Designing an antibody against the FAD assembly factor SdhE

The chemical problem on this protein is a mixed surface: its helices carry acidic, basic and oily side chains close together, with flexible-looking loops alongside. A binder must complement each kind of group, because burying an unpaired charge is costly. The target is SdhE from Piscirickettsiaceae, possibly one domain of it. Every structure and every change in binding described here is predicted, and none is measured.

Target: MALSQIERLKMLRLACRRGNSETESLLMAYWQNLFAMAEESGLNETRLTQFERLLQVNDQDLMQWCLRPDTAPDEWQPMLEAIRAAYRNASESNVWPAP

Starting antibody Fv: VH: QVQLQESGPGLVKPSETLSLTCTVSGGSISSGRYQWGWIRQPPGKGLEWIGSISRSGITFYNPSLKSRVTISVDTSKNQFSLKMNSMTAADTAVYYCARGLRGRPGGRGYLLAFLFDYWGQGTLVTVSS VL: QSALTQPPSVSGAPGQRVAISCTGSSANIEEILGVHWYQQLPRTAPKLLIYGDSNRPSGVPDRFSGSQSGTSASLVITGLQPEDEADYFCQSDGDDNQVQVFGTGTKVTVL

Co-folded model of the target and the binder:
């Protein structure tokens, strides 16, 4: 039986952890945005699958791409921009309450 | 300020269906990424989450109650509702509606468990023959 | 797996410190999900007291604090006041992140 989107996202949460705190914060902000969408209305399956693929990339490459997006392959540029947008907008979501 | 108010009958006969409505004021169910929840508390006992619903109608239920619970939302009336079939004396409790959200402590960007920030005052439902 | 266990009661004299534990699975308690705490005064609805293990909403006195270690979270009340006499509940997601689990509850008595 196929895993639900929520179950898949739960598994990906640990995969967002990194030794570099800026990279981890970026990945976790995007993960949180996807989790909220899955709970509210469900996700576009292509977007979730692409995030699963990104998190399987070599750790050093992914950290480099997150910190320096200009070094990433063109195919990943839209997702890396979405990740940074999620991070910038984190304080404007249903986050309660900001410290 | 968002306020929630439960309404419905205070007395239900055994085997009948409980029907409660929560009316939301000072805010809109269709705004934000909130969940709208039902929690109950038998007299002198702890809190038990029953279920919740998103503004788009996606529901989550306590597995122990799922077979007899239906939660629905009516965004045009700014209300959400609980139906619970086959009531027994064990279902006697104060029933609360509440607004839920995933909070973030700031900074690190990790997920928090759902929290319930606004609660109704609660309504006692007694199941008695 | 989805249970959050609290002591049934704790007590202290005014001005003293009391602590309430909340114990569950490591996934529910560890820093990723966080644990929330609610205060329920007699005959009232629960009120959010602490969120994400250690954060206080506006209006909650700083004598209330929370922490987490391993599979256990803790709520600490320092400078215990008579008005702190209440039931306290922890809460977090269940292991599947689709259900919500409240702790068994702790009655705080002020002597």
């Amino acid at each position: 039986m196929a895993l639900s989107q929520i179950e898949r996202l739960k598994m990906l949460r640990l995969a967002c952890r990194r030794g570099n705190s800026e990279t981890e914060s970026l990945l976790m902000a995007y993960w949180q945005n996807l989790f909220a969408m899955a709970e509210e209305s469900g996700l576009n399956e292509t977007r979730l699958t692409q995030f699963e693929r990104l998190l399987q990339v070599n750790d050093q490459d992914l950290m480099q791409w997150c910190l320096r997006p200009d070094t990433a392959p063109d195919e990943w540029q839209p997702m890396l921009e979405a990740i940074r947008a999620a991070y910038r907008n984190a304080s404007e979501s249903n986050v309660w309450p900001a410290p | 300020q968002v306020q929630l108010q439960e309404s419905g009958p205070g007395l239900v006969k055994p085997s009948e269906t409980l029907s409660l409505t929560c009316t939301v004021s000072g805010g809109s169910i269709s705004s934000g990424r909130y969940q709208w929840g039902w929690i109950r508390q038998p007299p002198g006992k702890g809190l038990e989450w029953i279920g919740s619903i998103s503004r788009s109608g996606i529901t989550f239920y306590n597995p122990s109650l799922k077979s007899r619970v239906t939660i629905s939302v009516d965004t045009s009336k700014n209300q959400f509702s609980l139906k619970m079939n086959s009531m027994t004396a064990a279902d006697t409790a104060v029933y609360y509606c509440a607004r839920g959200l995933r909070g973030r402590p700031g900074g690190r960007g990790y997920l928090l468990a759902f929290l319930f920030d606004y609660w109704g005052q609660g309504t006692l439902v007694t199941v008695s023959s | 797996q989805s249970a959050l266990t609290q002591p049934p009661s704790v007590s202290g004299a005014p001005g003293q410190r009391v602590a309430i534990s909340c114990t569950g699975s490591s996934a529910n308690i560890e820093e990723i999900l966080g644990v929330h705490w609610y205060q329920q005064l007699p005959r009232t609805a629960p009120k959010l007291l602490i969120y994400g293990d250690s954060n206080r909403p506006s209006g909650v006195p700083d004598r209330f604090s929370g922490s987490q270690s391993g599979t256990s979270a803790s709520l600490v009340i320092t400078g215990l006041q008579p008005e702190d006499e209440a039931d306290y509940f922890c809460q977090s997601d269940g292991d599947d992140n689709q259900v919500q689990v409240f702790g068994t509850g702790t009655k705080v008595t002020v002597l």

HC and LC mark the antibody's heavy and light chains, each numbered sequentially, and residues without either label belong to the target. Each round is compared with the parent sequence, the best design up to that point.

In round 1, what do HC Q35R, HC Y110R, HC L111Y and LC N28I do together? The starting antibody has no reliable pose, so the old residues have no known partners. Result: The set is computed to be unfavorable and is dropped. The pose remains uncertain, leaving no contacts to explain why.

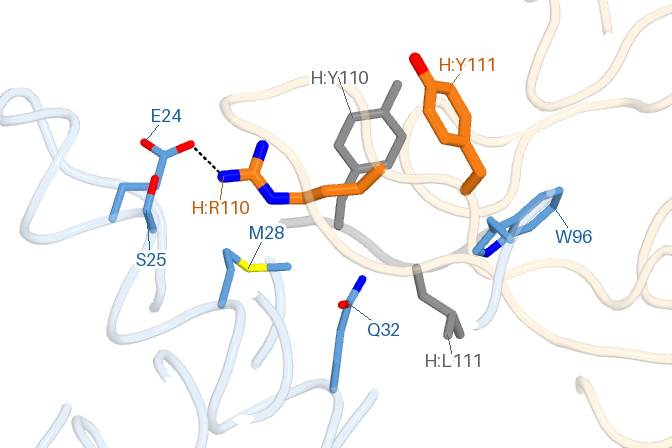
HC L111Y and HC Y110R near target E24, S25, M28, Q32 and W96, with the old binder overlaid on the new pose; old side chains are gray, new ones orange and target residues blue. Only one of the repeated predictions is pictured each time, with dashes for its possible hydrogen bonds; the discussion ignores those that don't recur across predictions.

Round 2 asks about CDR-H2: what happens with HC I58D? The isoleucine likewise has no assignable contacts. Result: This mutation is predicted to be deleterious, again without a dependable pose to interpret. The starting sequence stays.

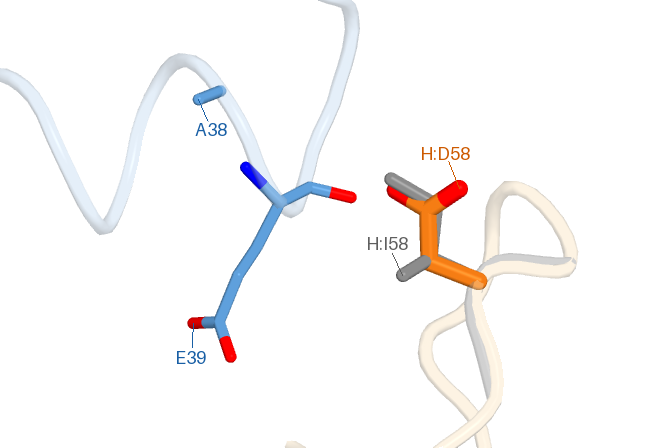
HC I58D near target A38 and E39, with the old binder overlaid on the new pose.

How do HC S56R, HC G109N and LC Q98F fare in round 3? These lie in CDR-H2, CDR-H3 and CDR-L3 of the still unplaced antibody. Result: The trio is predicted to be beneficial and gives the new parent sequence, now with a defined pose. HC R56 hydrogen-bonds to the A38 backbone and rests against E40 and S41. LC F98 packs against K10, R13, W31 and F35, while HC N109 only grazes Q32. A cation beside an acidic stretch and a ring among aromatics plausibly provide two anchors, though neither is tested alone.

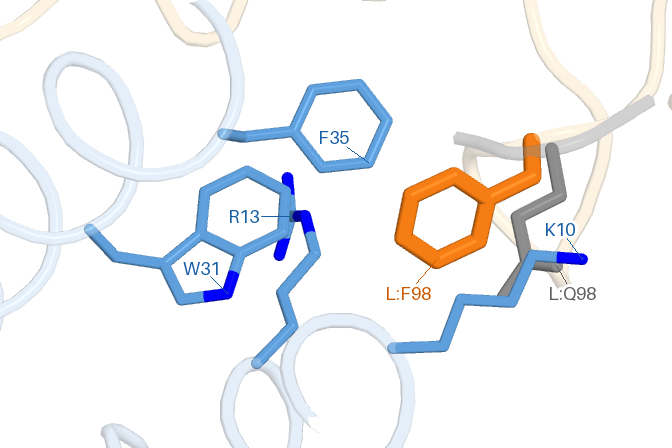
LC Q98F with target K10, R13, W31 and F35, the old binder overlaid on the new pose.

What follows from LC Y51W and LC G52Q in round 4? The framework tyrosine lies against W96 and P99, and the CDR-L2 glycine brushes W96. Result: The pair is predicted to be neutral and is not kept. The pose shifts, with LC W51 meeting A98 and P99 and LC Q52 finding no steady partner. New heavy-chain hydrogen bonds to N33 and the E39 and E40 backbone appear to offset lost contacts with R13, V95 and W96.

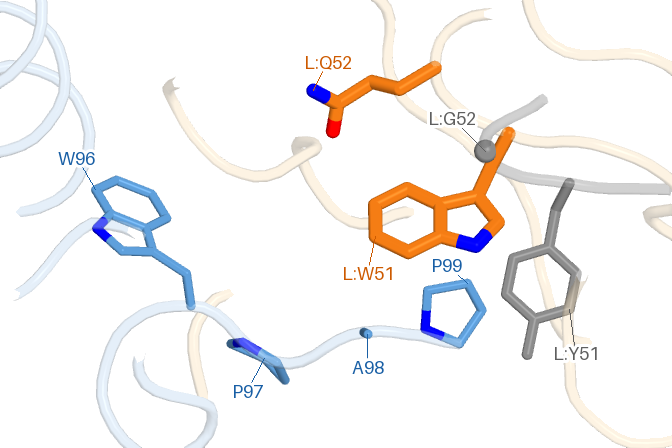
LC Y51W and LC G52Q beside target W96, P97, A98 and P99.

Round 5 combines HC R55N, HC L101Y, HC R104K and HC L115Y; what is their effect? HC R55 skims E40, HC L101 touches P97, HC R104 forms a backbone-to-backbone hydrogen bond with V95, and HC L115 touches W96. Result: The combination is computed to be strongly unfavorable and is discarded. No reliable pose survives. Two tyrosines might crowd the target's C-terminal loop, but the cause cannot be isolated.

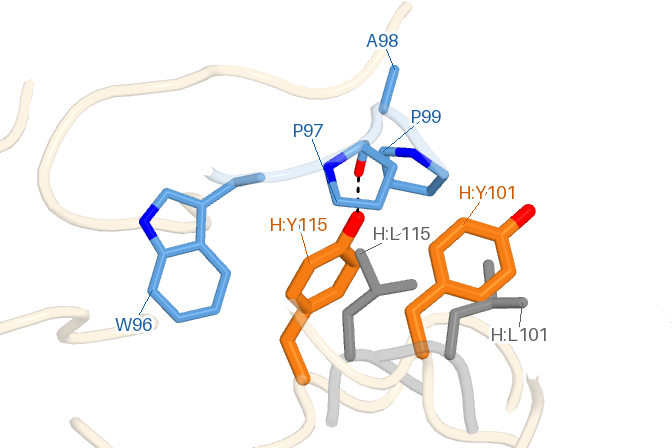
HC L101Y and HC L115Y beside target W96, P97, A98 and P99.

What about HC Q35R, HC I58D, HC L112Y and LC D95Q in round 6? HC Q35 hydrogen-bonds to E39, HC I58 contacts I6 and E39, HC L112 contacts R13 and W31, and LC D95 has no steady partner. Result: These mutations are computed to be favorable, and all are carried forward. HC R35 forms a salt bridge with E39, while HC D58 retains only I6. HC Y112 packs on Q32 and hydrogen-bonds to its backbone, and the LC Q95 backbone bonds to R13. Charge pairing probably helps, although credit is shared. HC Q35R and HC I58D both appeared in losing rounds earlier, which suggests that context matters.

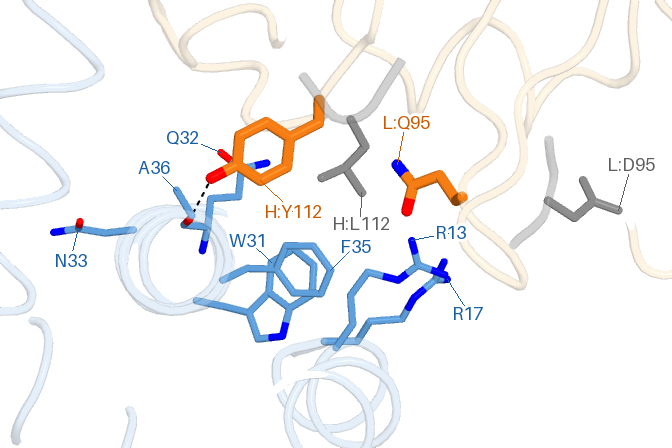
HC L112Y and LC D95Q among target R13, R17, W31, Q32, N33, F35 and A36.

In round 7, how does HC L101A compare? This CDR-H3 leucine sits against P97. Result: Alanine is predicted to be beneficial and joins the parent sequence. It still reaches P97, while HC L111 gains W31, LC D96 gains R13, and a backbone hydrogen bond to Q32 passes from HC Y110 to HC Y112. Less bulk may let the loop settle more closely.

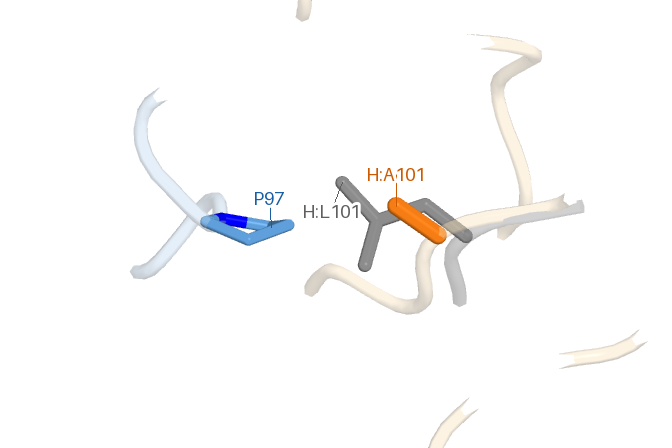
HC L101A next to target P97.

What does HC N109W do in round 8? The asparagine makes only a glancing contact with A90. Result: The mutation is computed to be unfavorable and is left behind. Tryptophan packs against S25, M28 and A29, and HC R102 gains a salt bridge to E39. However, HC Y110 loses S25 and A29, and HC R104 loses A90. The new ring seems to displace a neighbor that already covers this patch.

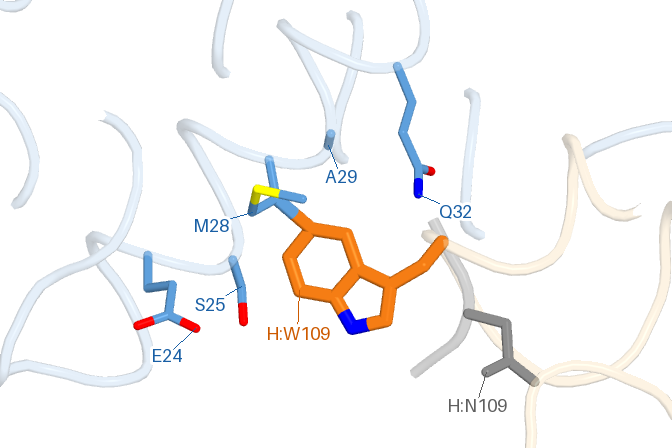
HC N109W near target E24, S25, M28, A29 and Q32.

Round 9 tries HC P105L; how does it fare? The CDR-H3 proline rests on W96. Result: The change is predicted to be neutral, so proline stays. Leucine only brushes N94 and W96, HC D117 picks up P99, and HC A101 lets go of P97, apparently an even trade.

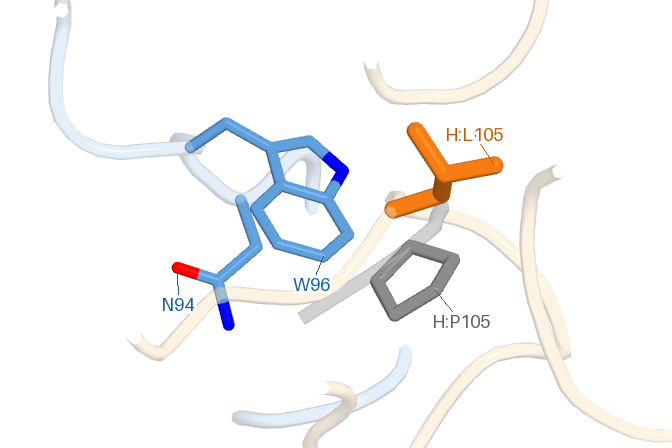
HC P105L beside target N94 and W96.

What happens in round 10 with HC R56E, HC R102K and LC N55D? HC R56 bonds to the backbone of A38 and S41, HC R102 forms a salt bridge with E40, and LC N55 grazes W96. Result: The set is predicted to be strongly deleterious and is rejected. The pose becomes uncertain. Glutamate cannot donate arginine's hydrogen bonds and would face an acidic stretch, a likely but unisolated cause.

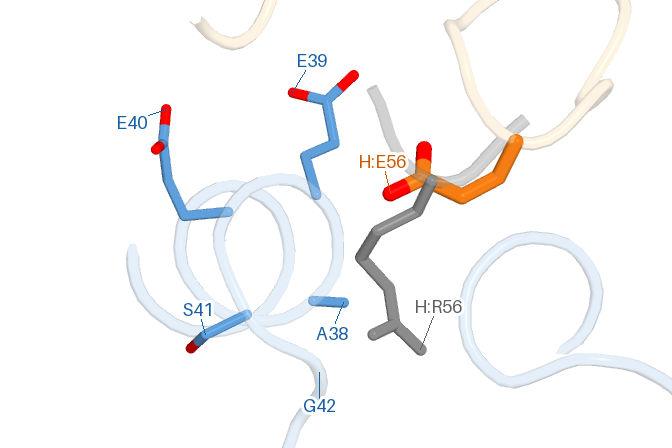
HC R56E beside target A38, E39, E40, S41 and G42.

How does CDR-H3 respond to HC R102Y, HC L111Y and HC Y112L in round 11? HC R102 pairs with E40, HC L111 contacts M28, W31 and Q32, and HC Y112 engages Q32 and A36. Result: The calculation finds the trio strongly unfavorable, and it is dropped. No trustworthy pose remains. Removing a salt bridge while reshaping two packed side chains could disturb the whole loop.

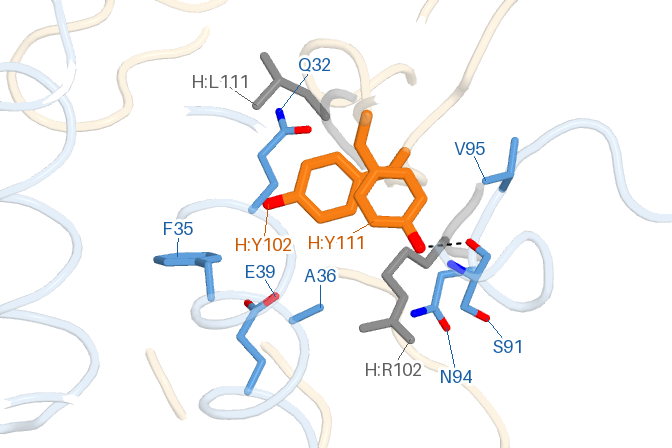
HC L111Y and HC R102Y near target Q32, F35, A36, E39, S91, N94 and V95.

In round 12, what comes of HC G107L and LC D96G? The glycine skims A90 and S91, and the aspartate lies against R13. Result: This pair is predicted to be strongly deleterious and is not retained. HC L107 hardly reaches A90, and LC G96 hardly reaches R13. HC R104 loses A90 and V95, and HC A101 loses P97. The loop may need glycine's flexibility, R13 may need an acidic neighbor, or both.

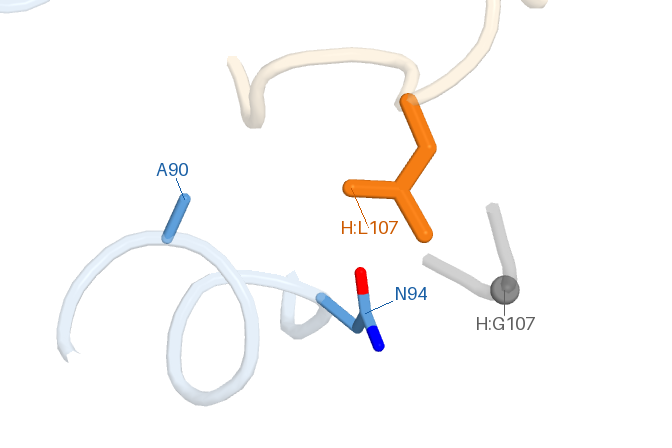
HC G107L near target A90 and N94, with the old binder overlaid on the new pose.

Round 13 brings HC F60W, LC Y51V and LC F98Q; what is the outcome? HC F60 contacts I6, K10, F35 and E39, LC Y51 contacts W96 and P99, and LC F98 contacts K10, R13, W31 and F35. Result: The mutations are computed to be strongly unfavorable and are discarded. The antibody can no longer be placed reliably. Removing two packed rings and enlarging another probably spoils the aromatic fit.

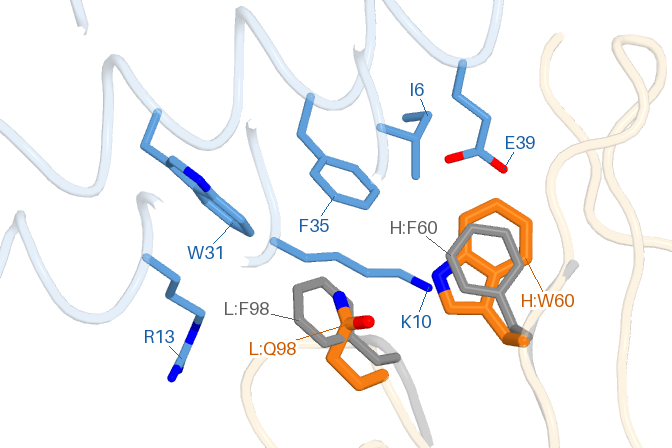
HC F60W and LC F98Q with target I6, K10, R13, W31, F35 and E39, the variant overlaid on the earlier pose.

What do HC R33K and LC D93E change in round 14? The CDR-H1 arginine leans on E40, and the CDR-L3 aspartate has no steady partner. Result: The pair is predicted to be beneficial and enters the parent sequence. HC K33 only grazes E40 and LC E93 remains unengaged, so their own contacts do not explain the gain. It may be indirect: HC R102 adds A36 and a salt bridge to E39, and HC R56 also reaches E39, although other contacts with E39, V95 and P97 are lost.

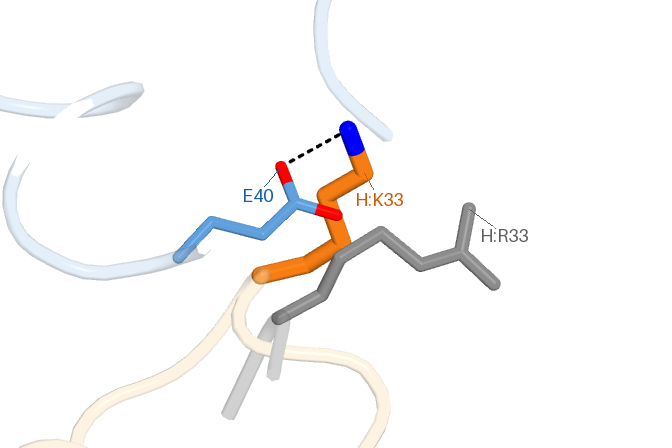
HC R33K next to target E40.

In round 15, what is the effect of HC G103A? This CDR-H3 glycine has no lasting target contact. Result: The mutation is computed to be favorable and is kept. The new methyl packs against W96, and HC L111 gains W31. HC Y110 gains M28 while losing Y87 and a hydrogen bond to S25. Alanine plausibly fills a small gap and steadies the loop.

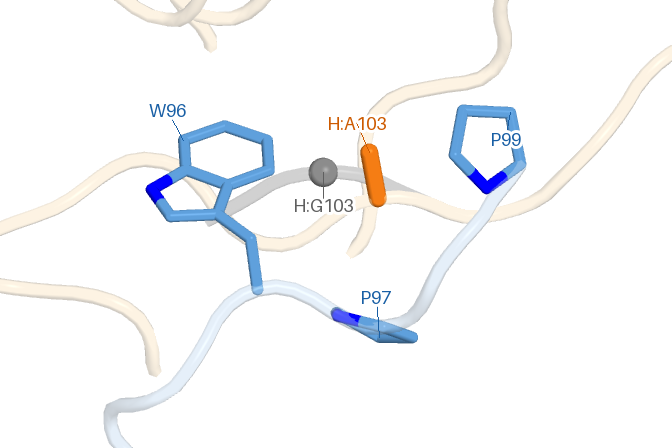
HC G103A near target W96, P97 and P99.

How do HC G32Y, HC R35L and HC F60Y fare in round 16? HC G32 brushes E40, HC R35 forms a salt bridge with E39, and HC F60 contacts K10 and F35. Result: The set is predicted to be strongly deleterious and is rejected. HC Y32 packs on E40 and HC Y60 adds a hydrogen bond to E39, but HC L35 scarcely reaches E39. HC R56 also loses its bonds to the target backbone, and HC R102 its bridge to E40. The new contacts apparently cannot replace the arginine network.

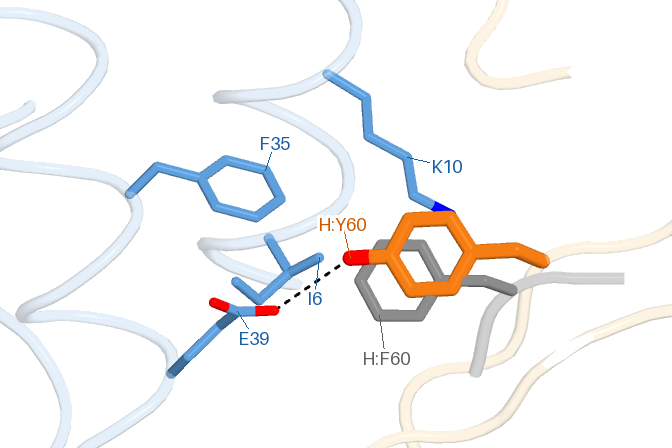
HC F60Y among target I6, K10, F35 and E39.

The best design overall comes from round 15, with a confidently modelled interface and much better predicted binding than the start. It carries HC R33K, HC Q35R, HC S56R, HC I58D, HC L101A, HC G103A, HC G109N, HC L112Y, LC D93E, LC D95Q and LC Q98F.

Final sequence: VH: QVQLQESGPGLVKPSETLSLTCTVSGGSISSGKYRWGWIRQPPGKGLEWIGSISRRGDTFYNPSLKSRVTISVDTSKNQFSLKMNSMTAADTAVYYCARGARARPGGRNYLYAFLFDYWGQGTLVTVSS VL: QSALTQPPSVSGAPGQRVAISCTGSSANIEEILGVHWYQQLPRTAPKLLIYGDSNRPSGVPDRFSGSQSGTSASLVITGLQPEDEADYFCQSEGQDNFVQVFGTGTKVTVL

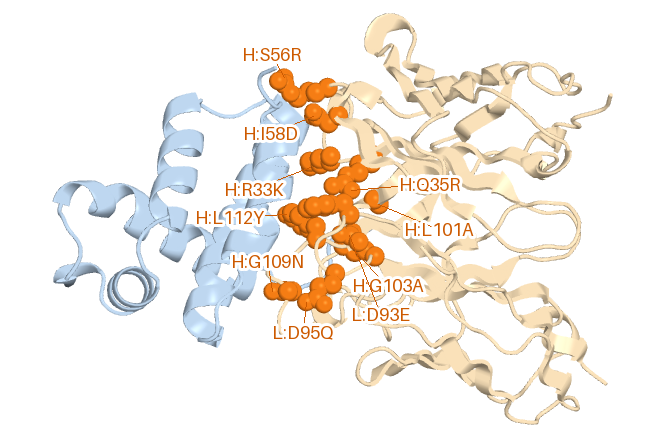
The whole final complex, with the target pale blue, the binder pale orange and side chains that differ from the start as orange spheres.

What does this target want from a binder? The predictions favor arginines around its A38 to S41 stretch: HC R35 and HC R102 pair with the glutamates, while HC R55 and HC R56 bond to the backbone. At basic R13 and R17 they favor acids, with LC D96 bridging to both and LC E30 to R17. Phenylalanines suit the surface around K10 and F35, as HC F60 and LC F98 show. HC Y110, HC L111 and HC Y112 cover the helix from S25 to Q32, and LC Y51 rests on W96.

The clearest single-mutation evidence favors alanine at HC 101 and HC 103 and argues against tryptophan at HC 109. Grouped mutations also caution against removing the arginines facing E39 and E40, the acid beside R13 or the packed aromatic rings, though they cannot assign blame to one position.